# A nanobody against a Caldilineaceae glutaredoxin family protein

The surface covered by the nanobody centred on one helix of the target, a glutaredoxin family protein from unclassified Caldilineaceae. Along it, exposed aromatic and aliphatic side chains lay among charged ones. A neighbouring strand met the binder's CDR3, while a second helical stretch met its framework.

Target sequence: MSGNMQVVLFTKTNCQLCDAIKYELLDLQAEYAFEIHEEFVETDSNAQEDEQPGVPRVHFERDGRVILCLDYPVKQVELRRAVRAEMKDRSGRQP

Starting nanobody: QVQLVESGGGLAQAGGSLRLSCAASGRTSSIYAMAWFRQPPGKEREFVAAGEWSSGNTYYADSVKGRFTISRDNAKNTVYLQMNSLKPEDTAVYYCAAFEFKSGGPLQADIYWGQGTQVTVSS

In silico complex, binder last:
Amino acid sequence: MSGNMQVVLFTKTNCQLCDAIKYELLDLQAEYAFEIHEEFVETDSNAQEDEQPGVPRVHFERDGRVILCLDYPVKQVELRRAVRAEMKDRSGRQP
Amino acid sequence: QVQLVESGGGLAQAGGSLRLSCAASGRTSSIYAMAWFRQPPGKEREFVAAGEWSSGNTYYADSVKGRFTISRDNAKNTVYLQMNSLKPEDTAVYYCAAFEFKSGGPLQADIYWGQGTQVTVSS
Repeated sequence: MSGNMQVVLFTKTNCQLCDAIKYELLDLQAEYAFEIHEEFVETDSNAQEDEQPGVPRVHFERDGRVILCLDYPVKQVELRRAVRAEMKDRSGRQP
Repeated sequence: QVQLVESGGGLAQAGGSLRLSCAASGRTSSIYAMAWFRQPPGKEREFVAAGEWSSGNTYYADSVKGRFTISRDNAKNTVYLQMNSLKPEDTAVYYCAAFEFKSGGPLQADIYWGQGTQVTVSS
């Protein structure tokens, strides 16, 4: 019943906040069905540092479409609320 | 396949300190990281700190940064959480977790949990 949710974590090497978000996502993945994809922005094609928003940023994608963006710096409480809202409302199931 | 044994929880006064330990045994060669999570009364479980075994990198939730320190004993599969400047809001069941990443595809891990140890901080 739930669609294929993909959570894209925009990150970089040596990013403390990004990796805290990574571990939060891994914990949430035990309760909800979604994939986690990391996108490393410092290796992203020729993006200029001044134009790149900071990391961590998170996109929620369902059925090939971005349905929600959490801007940097994503905080743990924001992330948990967003995951639960998107997965709970979509699936109709509690964790 | 991986067993985690926590110790060190208990009662502390605000401003005090506690040190939690988590020993991993079993098939630990594939463990990438060990972490602490906590579940305060009536609230959801939340990430506290993690340490990655090969890189030595450590990560902290904002709420504990500067007060808590995660460390490991390289000769043992043991991780510690030194908790200083304790506050009543640190009251929670603290869980140790070990992360075994799955190969191929998107990021996934098997997570092995300890039994939890109660930390109670009184004012």

Every structure and every effect on binding described here was computed, not measured, and reflects how a predictive model judged the interface. Residues are numbered sequentially along each chain, without an antibody numbering scheme. Each variant was built on the incumbent, the best design up to that point, and compared with it.

## 1. A33M and L107Q

The binder's Ala33, in CDR1, rested on target Tyr23. Its Leu107, in CDR3, lay against target Lys22, Leu26, Ile36 and Glu38, with backbone hydrogen bonds to Gln29 and Ile36. The variant's predicted interaction lost a great deal of strength against the incumbent. It could not be placed reliably. Glutamine may have suited the leucine's partly greasy site poorly, or methionine may have crowded the tyrosine.

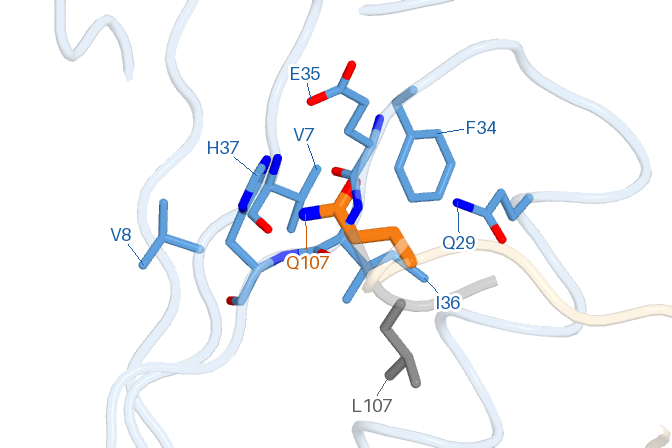
L107Q laid onto the earlier pose near target Gln29, Glu35 and Ile36, with the old side chain gray, the new one orange and target residues blue. Dashes in these pictures mark polar contacts in a single prediction; some don't hold up in repeat predictions, and the text doesn't count them.

## 2. Y59L and A109V

Tyr59, in CDR2, covered target Gln16, Asp19 and Tyr23 and hydrogen-bonded to Asp19; Ala109, in CDR3, grazed target Leu26 and Gln29. When both replacements were introduced, predicted binding was essentially unchanged, and the incumbent stayed.

Leu59 gave up the hydrogen bond but added target Ala20, and Val109 settled against Leu26. Meanwhile, the binder's Phe101 lost its packing on Leu26, as did Pro106 on target Glu35 and His37. Gains and losses may have cancelled.

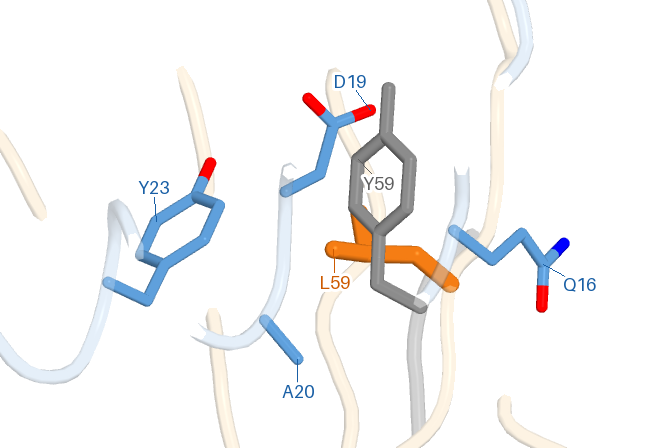
Y59L with target Gln16, Asp19, Ala20 and Tyr23.

## 3. P106L and A109G

Pro106, in CDR3, sat against Glu35 and His37 of the target's strand, while Ala109 only brushed the helix. The model suggested that these replacements left affinity far lower than before. No dependable arrangement emerged. Removing a proline and adding a glycine both loosen a backbone, so CDR3 may have lost its shape.

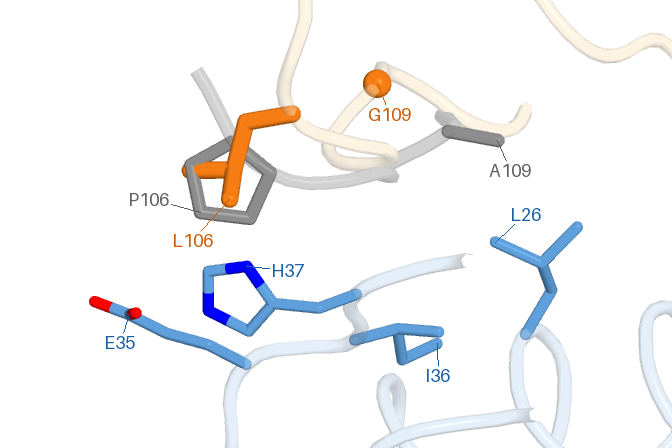
P106L and A109G with target Leu26, Glu35, Ile36 and His37.

## 4. P106E and I111T

This variant changed the same strand-facing proline, together with CDR3's Ile111, which skimmed target Leu26 and Asp27. The pair amounted to a large downgrade to predicted binding, and the binder's position became uncertain. Besides sacrificing the rigid ring, glutamate would have brought a negative charge near target Glu35.

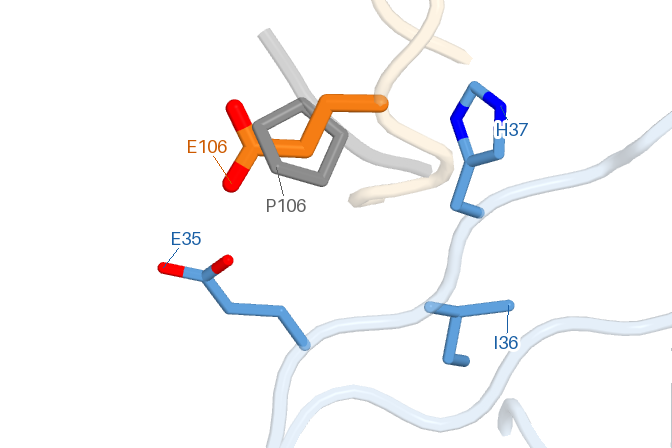
P106E with target Glu35, Ile36 and His37.

## 5. F99M and F101H

Both phenylalanines of the binder's CDR3 leaned on target Leu26, and Phe99 also met Tyr23. By prediction, the replacements left the binder holding the target less tightly, with no well-defined complex. Flexible methionine and polar histidine plausibly made a poorer cover for this hydrophobic patch.

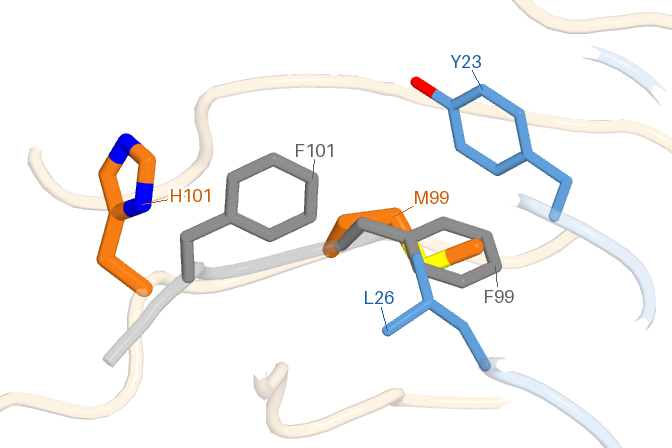
F99M and F101H with target Tyr23 and Leu26.

## 6. Y59R and L107P

Tyr59 lay over the start of the target's helix, and Leu107 bridged helix and strand. This variant's modelled interaction was far weaker than the incumbent's. Its placement was unresolved. Proline lacks an amide hydrogen and restricts the backbone, which could have disrupted pairing with target Ile36, although the arginine may also have contributed.

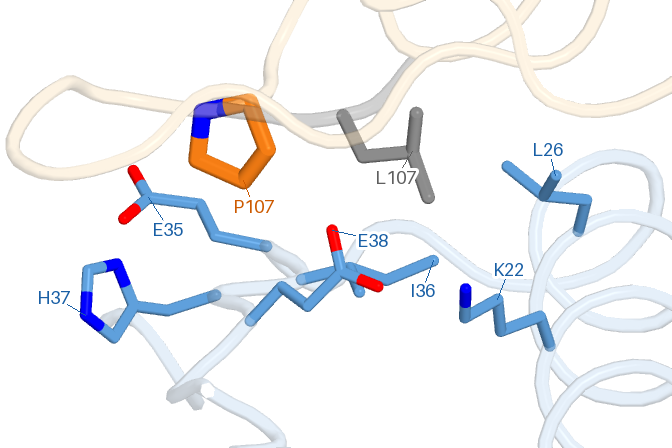
L107P with target Lys22, Leu26, Ile36 and Glu38.

## 7. P106F and A109L

Pro106 touched target Glu35 and His37, and Ala109 sat at the edge of target Leu26. With both enlarged, predicted binding was severely weakened. The model found no convincing fit, perhaps because the loop, deprived of its proline, could not arrange the extra bulk.

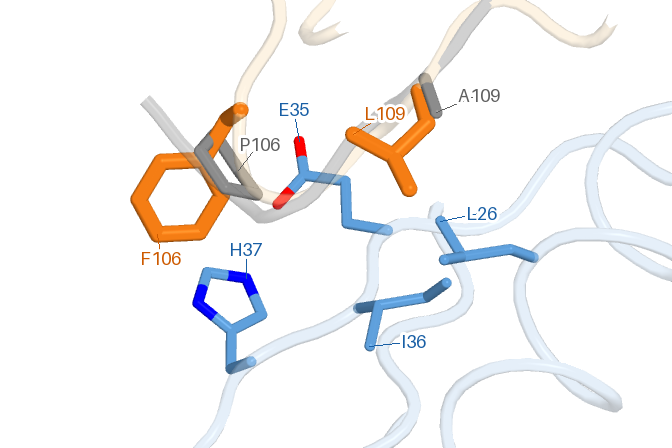
P106F and A109L laid onto the earlier pose beside target Leu26, Glu35 and His37.

## 8. E52Y and Y59F

In CDR2, Glu52 formed a salt bridge with target Lys22 and a hydrogen bond with Tyr23, while Tyr59 hydrogen-bonded to target Asp19. The model put this variant's affinity far lower and could not position it securely. Since variant 2 had tolerated losing the Tyr59 hydrogen bond, the missing glutamate was the likelier cause.

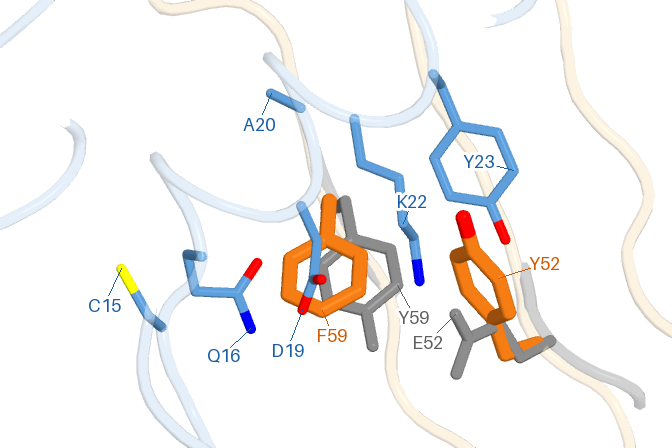
E52Y and Y59F laid onto the earlier pose near target Asp19, Lys22 and Tyr23.

## 9. Y32G and A33G

In CDR1, Tyr32 lightly touched target Tyr23, and Ala33 rested on it. These replacements were an upgrade to predicted binding, and the variant became the incumbent.

Neither glycine made a steady target contact, but the binder's Glu52 now packed against Tyr23. Trimming CDR1 may have let the target's ring nestle closer to CDR2, though the two replacements could not be credited separately.

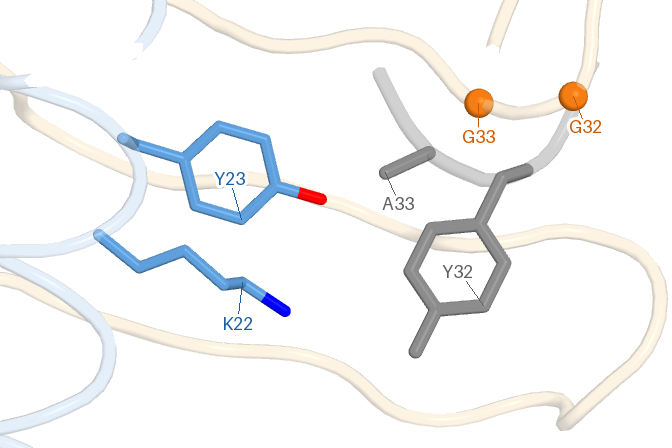
Y32G and A33G with target Lys22 and Tyr23.

## 10. E52D and P106A

Glu52 now held target Lys22 and Tyr23, and Pro106 still lay on target Glu35 and His37. The variant was expected to bind much less tightly.

Asp52 only grazed the glutamate's partners, and Ala106 only grazed target Ile36 and His37. Aspartate kept the charge but was one carbon shorter, so reach probably mattered, alongside the loss of the proline.

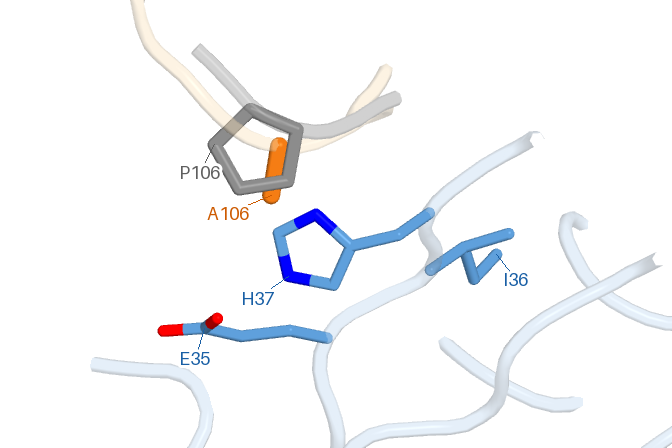
P106A with target Glu35, Ile36 and His37.

## 11. A50L and T58Y

In CDR2, Ala50 touched target Tyr23, and Thr58 just reached target Gln16. The variant's predicted interaction gained greatly in strength, making it the new incumbent.

Leu50 spanned target Asp19 and Tyr23, whereas Tyr58 remained marginal. The binder shifted, and the backbones of its Gly32 and Gly33 both hydrogen-bonded to Tyr23. There were apparent costs: Glu52 came close to the like-charged Asp19, framework Phe37 left target Tyr23 and Asp27, and framework Glu44 left target Arg80. Leucine filling space beside the tyrosine seemed the best explanation, but it was not tested alone.

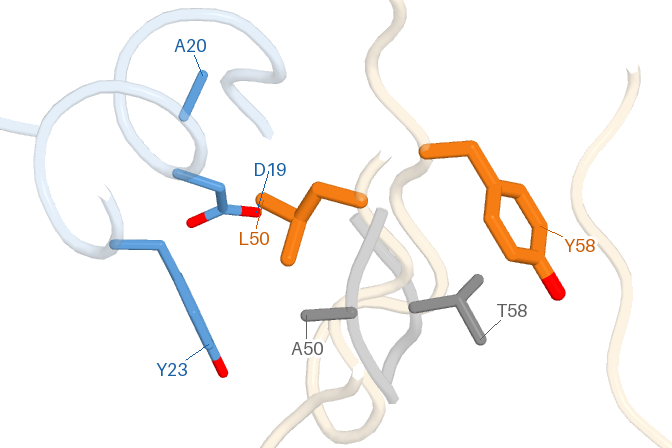
A50L and T58Y with target Asp19, Ala20 and Tyr23.

## 12. L50I and Q108L

Leu50 lay across target Asp19 and Tyr23, while Gln108, in CDR3, brushed target Leu26 and Gln29. When these replacements entered the incumbent, predicted binding was weakened.

Ile50 kept Tyr23 but traded Asp19 for target Ala20, and Leu108 stayed as peripheral as the glutamine. Isoleucine branches nearer the backbone than leucine, so it may have filled the space less well.

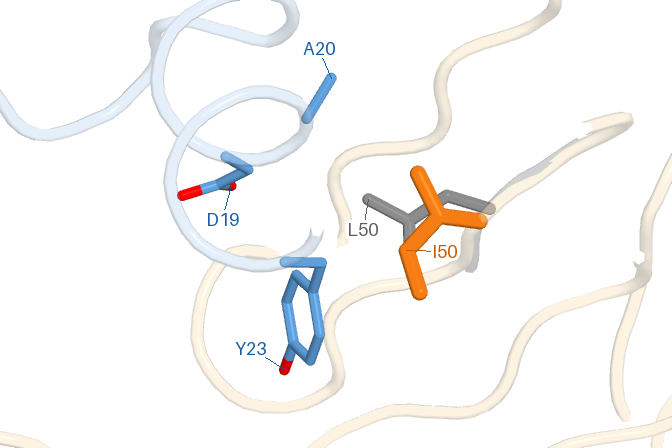
L50I with target Asp19, Ala20 and Tyr23.

## 13. F99Q and I111Y

Phe99 covered target Tyr23 and Leu26, and Ile111 by now rested against target Asp27. The model suggested much lower affinity and gave no trustworthy complex. A polar amide was probably a poor substitute for the phenyl ring, and tyrosine may have been too bulky at 111.

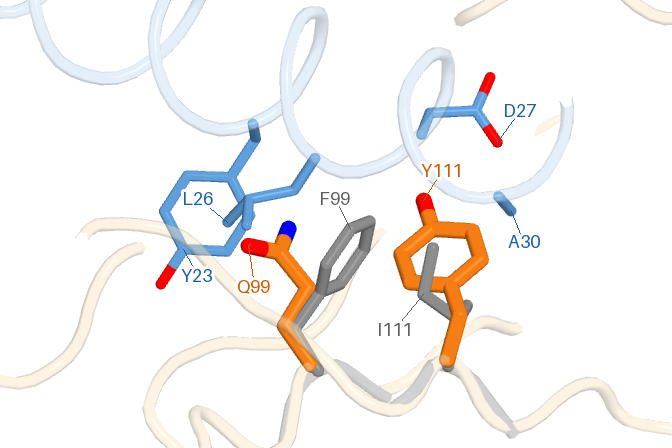
F99Q and I111Y laid onto the earlier pose near target Tyr23, Leu26 and Asp27.

## 14. E52Y and Y59R

Glu52 engaged target Lys22 and Tyr23 while pressing against Asp19; Tyr59 had moved onto target Gln16, Leu17 and Ala20. The replacements were a steep downgrade to modelled binding, leaving the binder's orientation unclear. Any relief from repulsion by Asp19 was apparently outweighed by losing the salt bridge, by putting arginine on a largely nonpolar patch, or both.

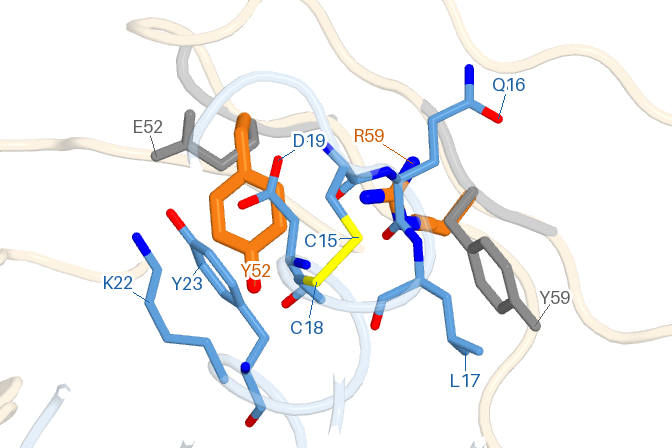
E52Y and Y59R laid onto the earlier pose near target Gln16, Leu17, Asp19, Lys22 and Tyr23.

## 15. L50A and P106G

Leu50 bridged target Asp19 and Tyr23, and Pro106 lay along the target's strand. This variant was predicted to bind less tightly.

Ala50 reached only Tyr23, and Gly106 scarcely met target Ile36 and His37. The binder shifted again: its Gly32 and Gly33 lost their hydrogen bonds, Phe37 returned to target Tyr23 and Asp27, and Glu44 packed on target Arg84. This partial reversal, with Tyr58 still present, suggested that Leu50 supported the incumbent's pose, although the proline had changed too.

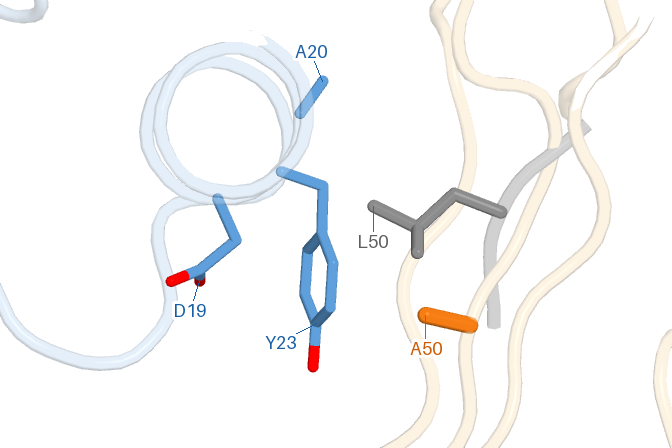
L50A with target Asp19, Ala20 and Tyr23.

## 16. N57T and F99L

Asn57, in CDR2, touched target Gln16 and hydrogen-bonded to Asp19, while Phe99 lay on target Tyr23 and Leu26. The computed interaction lost much of its strength, and no clear binding mode remained. Threonine may not have reached the aspartate, and leucine, though hydrophobic, lacked the flat aromatic face.

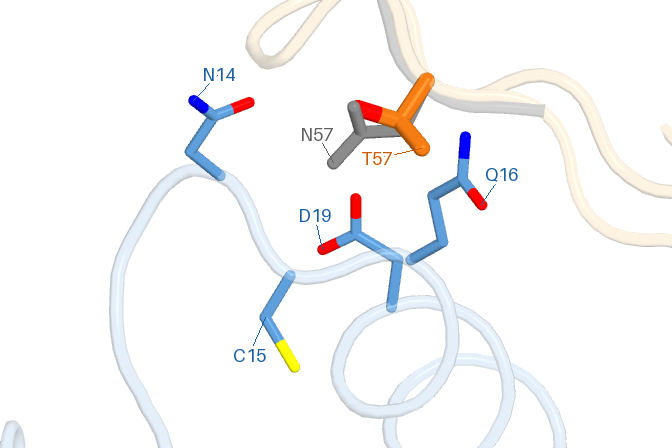
N57T laid onto the earlier pose near target Asn14, Gln16 and Asp19.

## 17. L50F and E52A

The binder's Leu50 and Glu52 both pressed on target Asp19 and Tyr23, with Glu52 also paired to Lys22. With these replacements, predicted binding was greatly weakened.

Phe50 met Asp19 and target Ala20 but no longer Tyr23, and Ala52 made only glancing contacts. The likely trouble was that both positions had let go of the tyrosine, while the salt bridge had also gone.

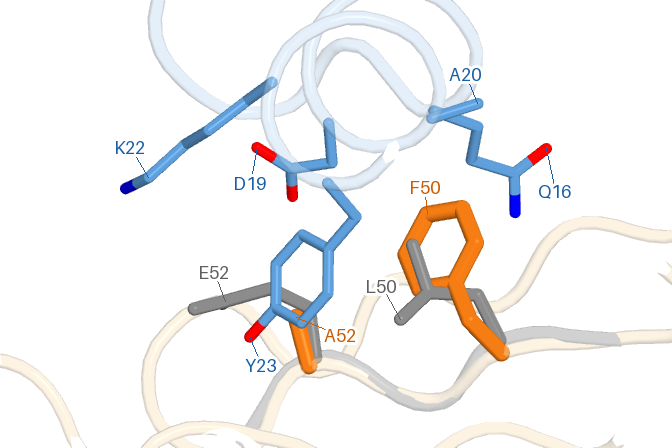
L50F and E52A with target Asp19, Ala20, Lys22 and Tyr23.

## 18. Y59P and F99G

Tyr59 covered target Gln16, Leu17 and Ala20, and Phe99 covered target Tyr23 and Leu26. The model left affinity far below the incumbent's and could not seat the binder with any certainty. Proline could have distorted the strand leaving CDR2, while glycine removed a central packing group entirely.

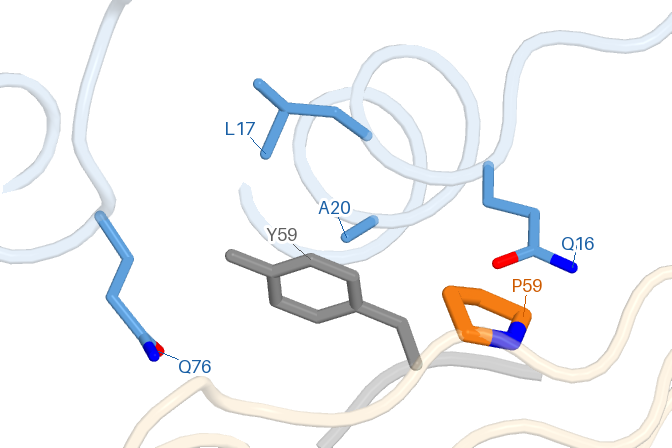
Y59P with target Gln16, Leu17 and Ala20.

## 19. S55P and I111T

Ser55, in CDR2, hydrogen-bonded to target Asp19, and Ile111 lay against target Asp27. Together the replacements were a major downgrade to predicted binding.

Pro55 just grazed target Asn14, and Thr111 just grazed target Leu26. The binder's Phe37 regained Asp27, but Leu50 lost Asp19 and Glu52 lost its hydrogen bond to target Tyr23. Proline may have reshaped CDR2, though threonine's share could not be separated.

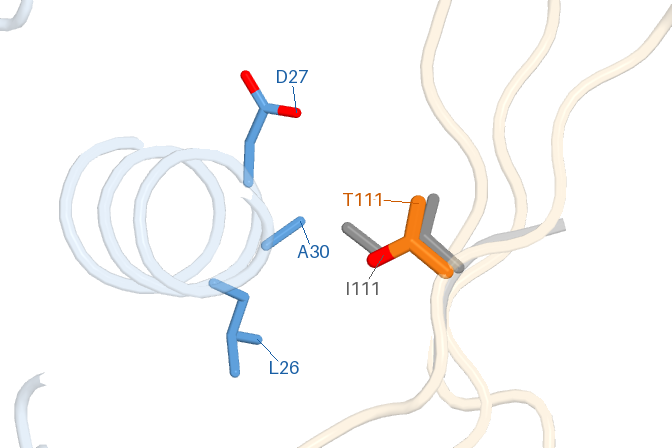
I111T with target Leu26, Asp27 and Ala30.

## What this target wants from a binder

The best design was variant 11, carrying Y32G, A33G, A50L and T58Y. Its interface was modelled with confidence, and it was predicted to bind far better than the starting nanobody.

Final nanobody: QVQLVESGGGLAQAGGSLRLSCAASGRTSSIGGMAWFRQPPGKEREFVALGEWSSGNYYYADSVKGRFTISRDNAKNTVYLQMNSLKPEDTAVYYCAAFEFKSGGPLQADIYWGQGTQVTVSS

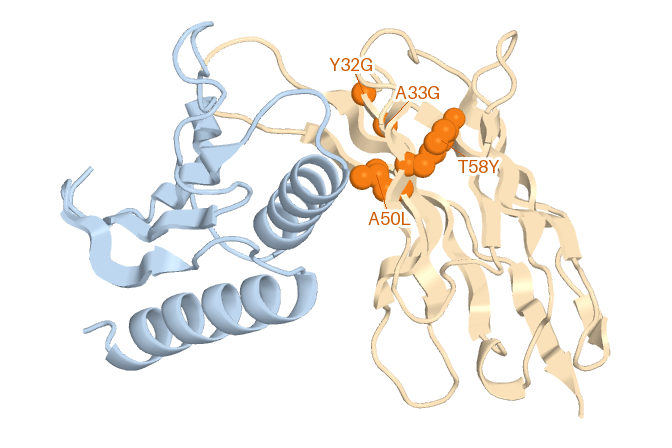
The whole final complex, with the target pale blue, the binder pale orange and side chains that differ from the start as orange spheres.

Because replacements came in pairs, preferences at single positions remain inferences. Above all, the predictions favored enclosing target Tyr23, with glycines at binder positions 32 and 33 offering their backbones, leucine at 50, and phenylalanines at 99 and 101 that also covered target Leu26. At 52 they favored a glutamate long enough to reach target Lys22 and Tyr23, even beside Asp19.

Around that core, the binder's Ser55 and Asn57 supplied hydrogen bonds to target Asp19, and position 59 suited tyrosine or, in the earlier pose, leucine. The target's strand was best met by Pro106 and Leu107, with the latter's backbone free to pair with target Ile36. Binder Ile111 lay against target Asp27, and framework Glu44 and Arg45 formed salt bridges with target Arg84 and Asp27, respectively.

The predictions argued against shortening or neutralizing the binder's Glu52, changing the size or branching of Leu50, giving up the ring at 99, replacing Pro106, or introducing proline at 55, 59 or 107.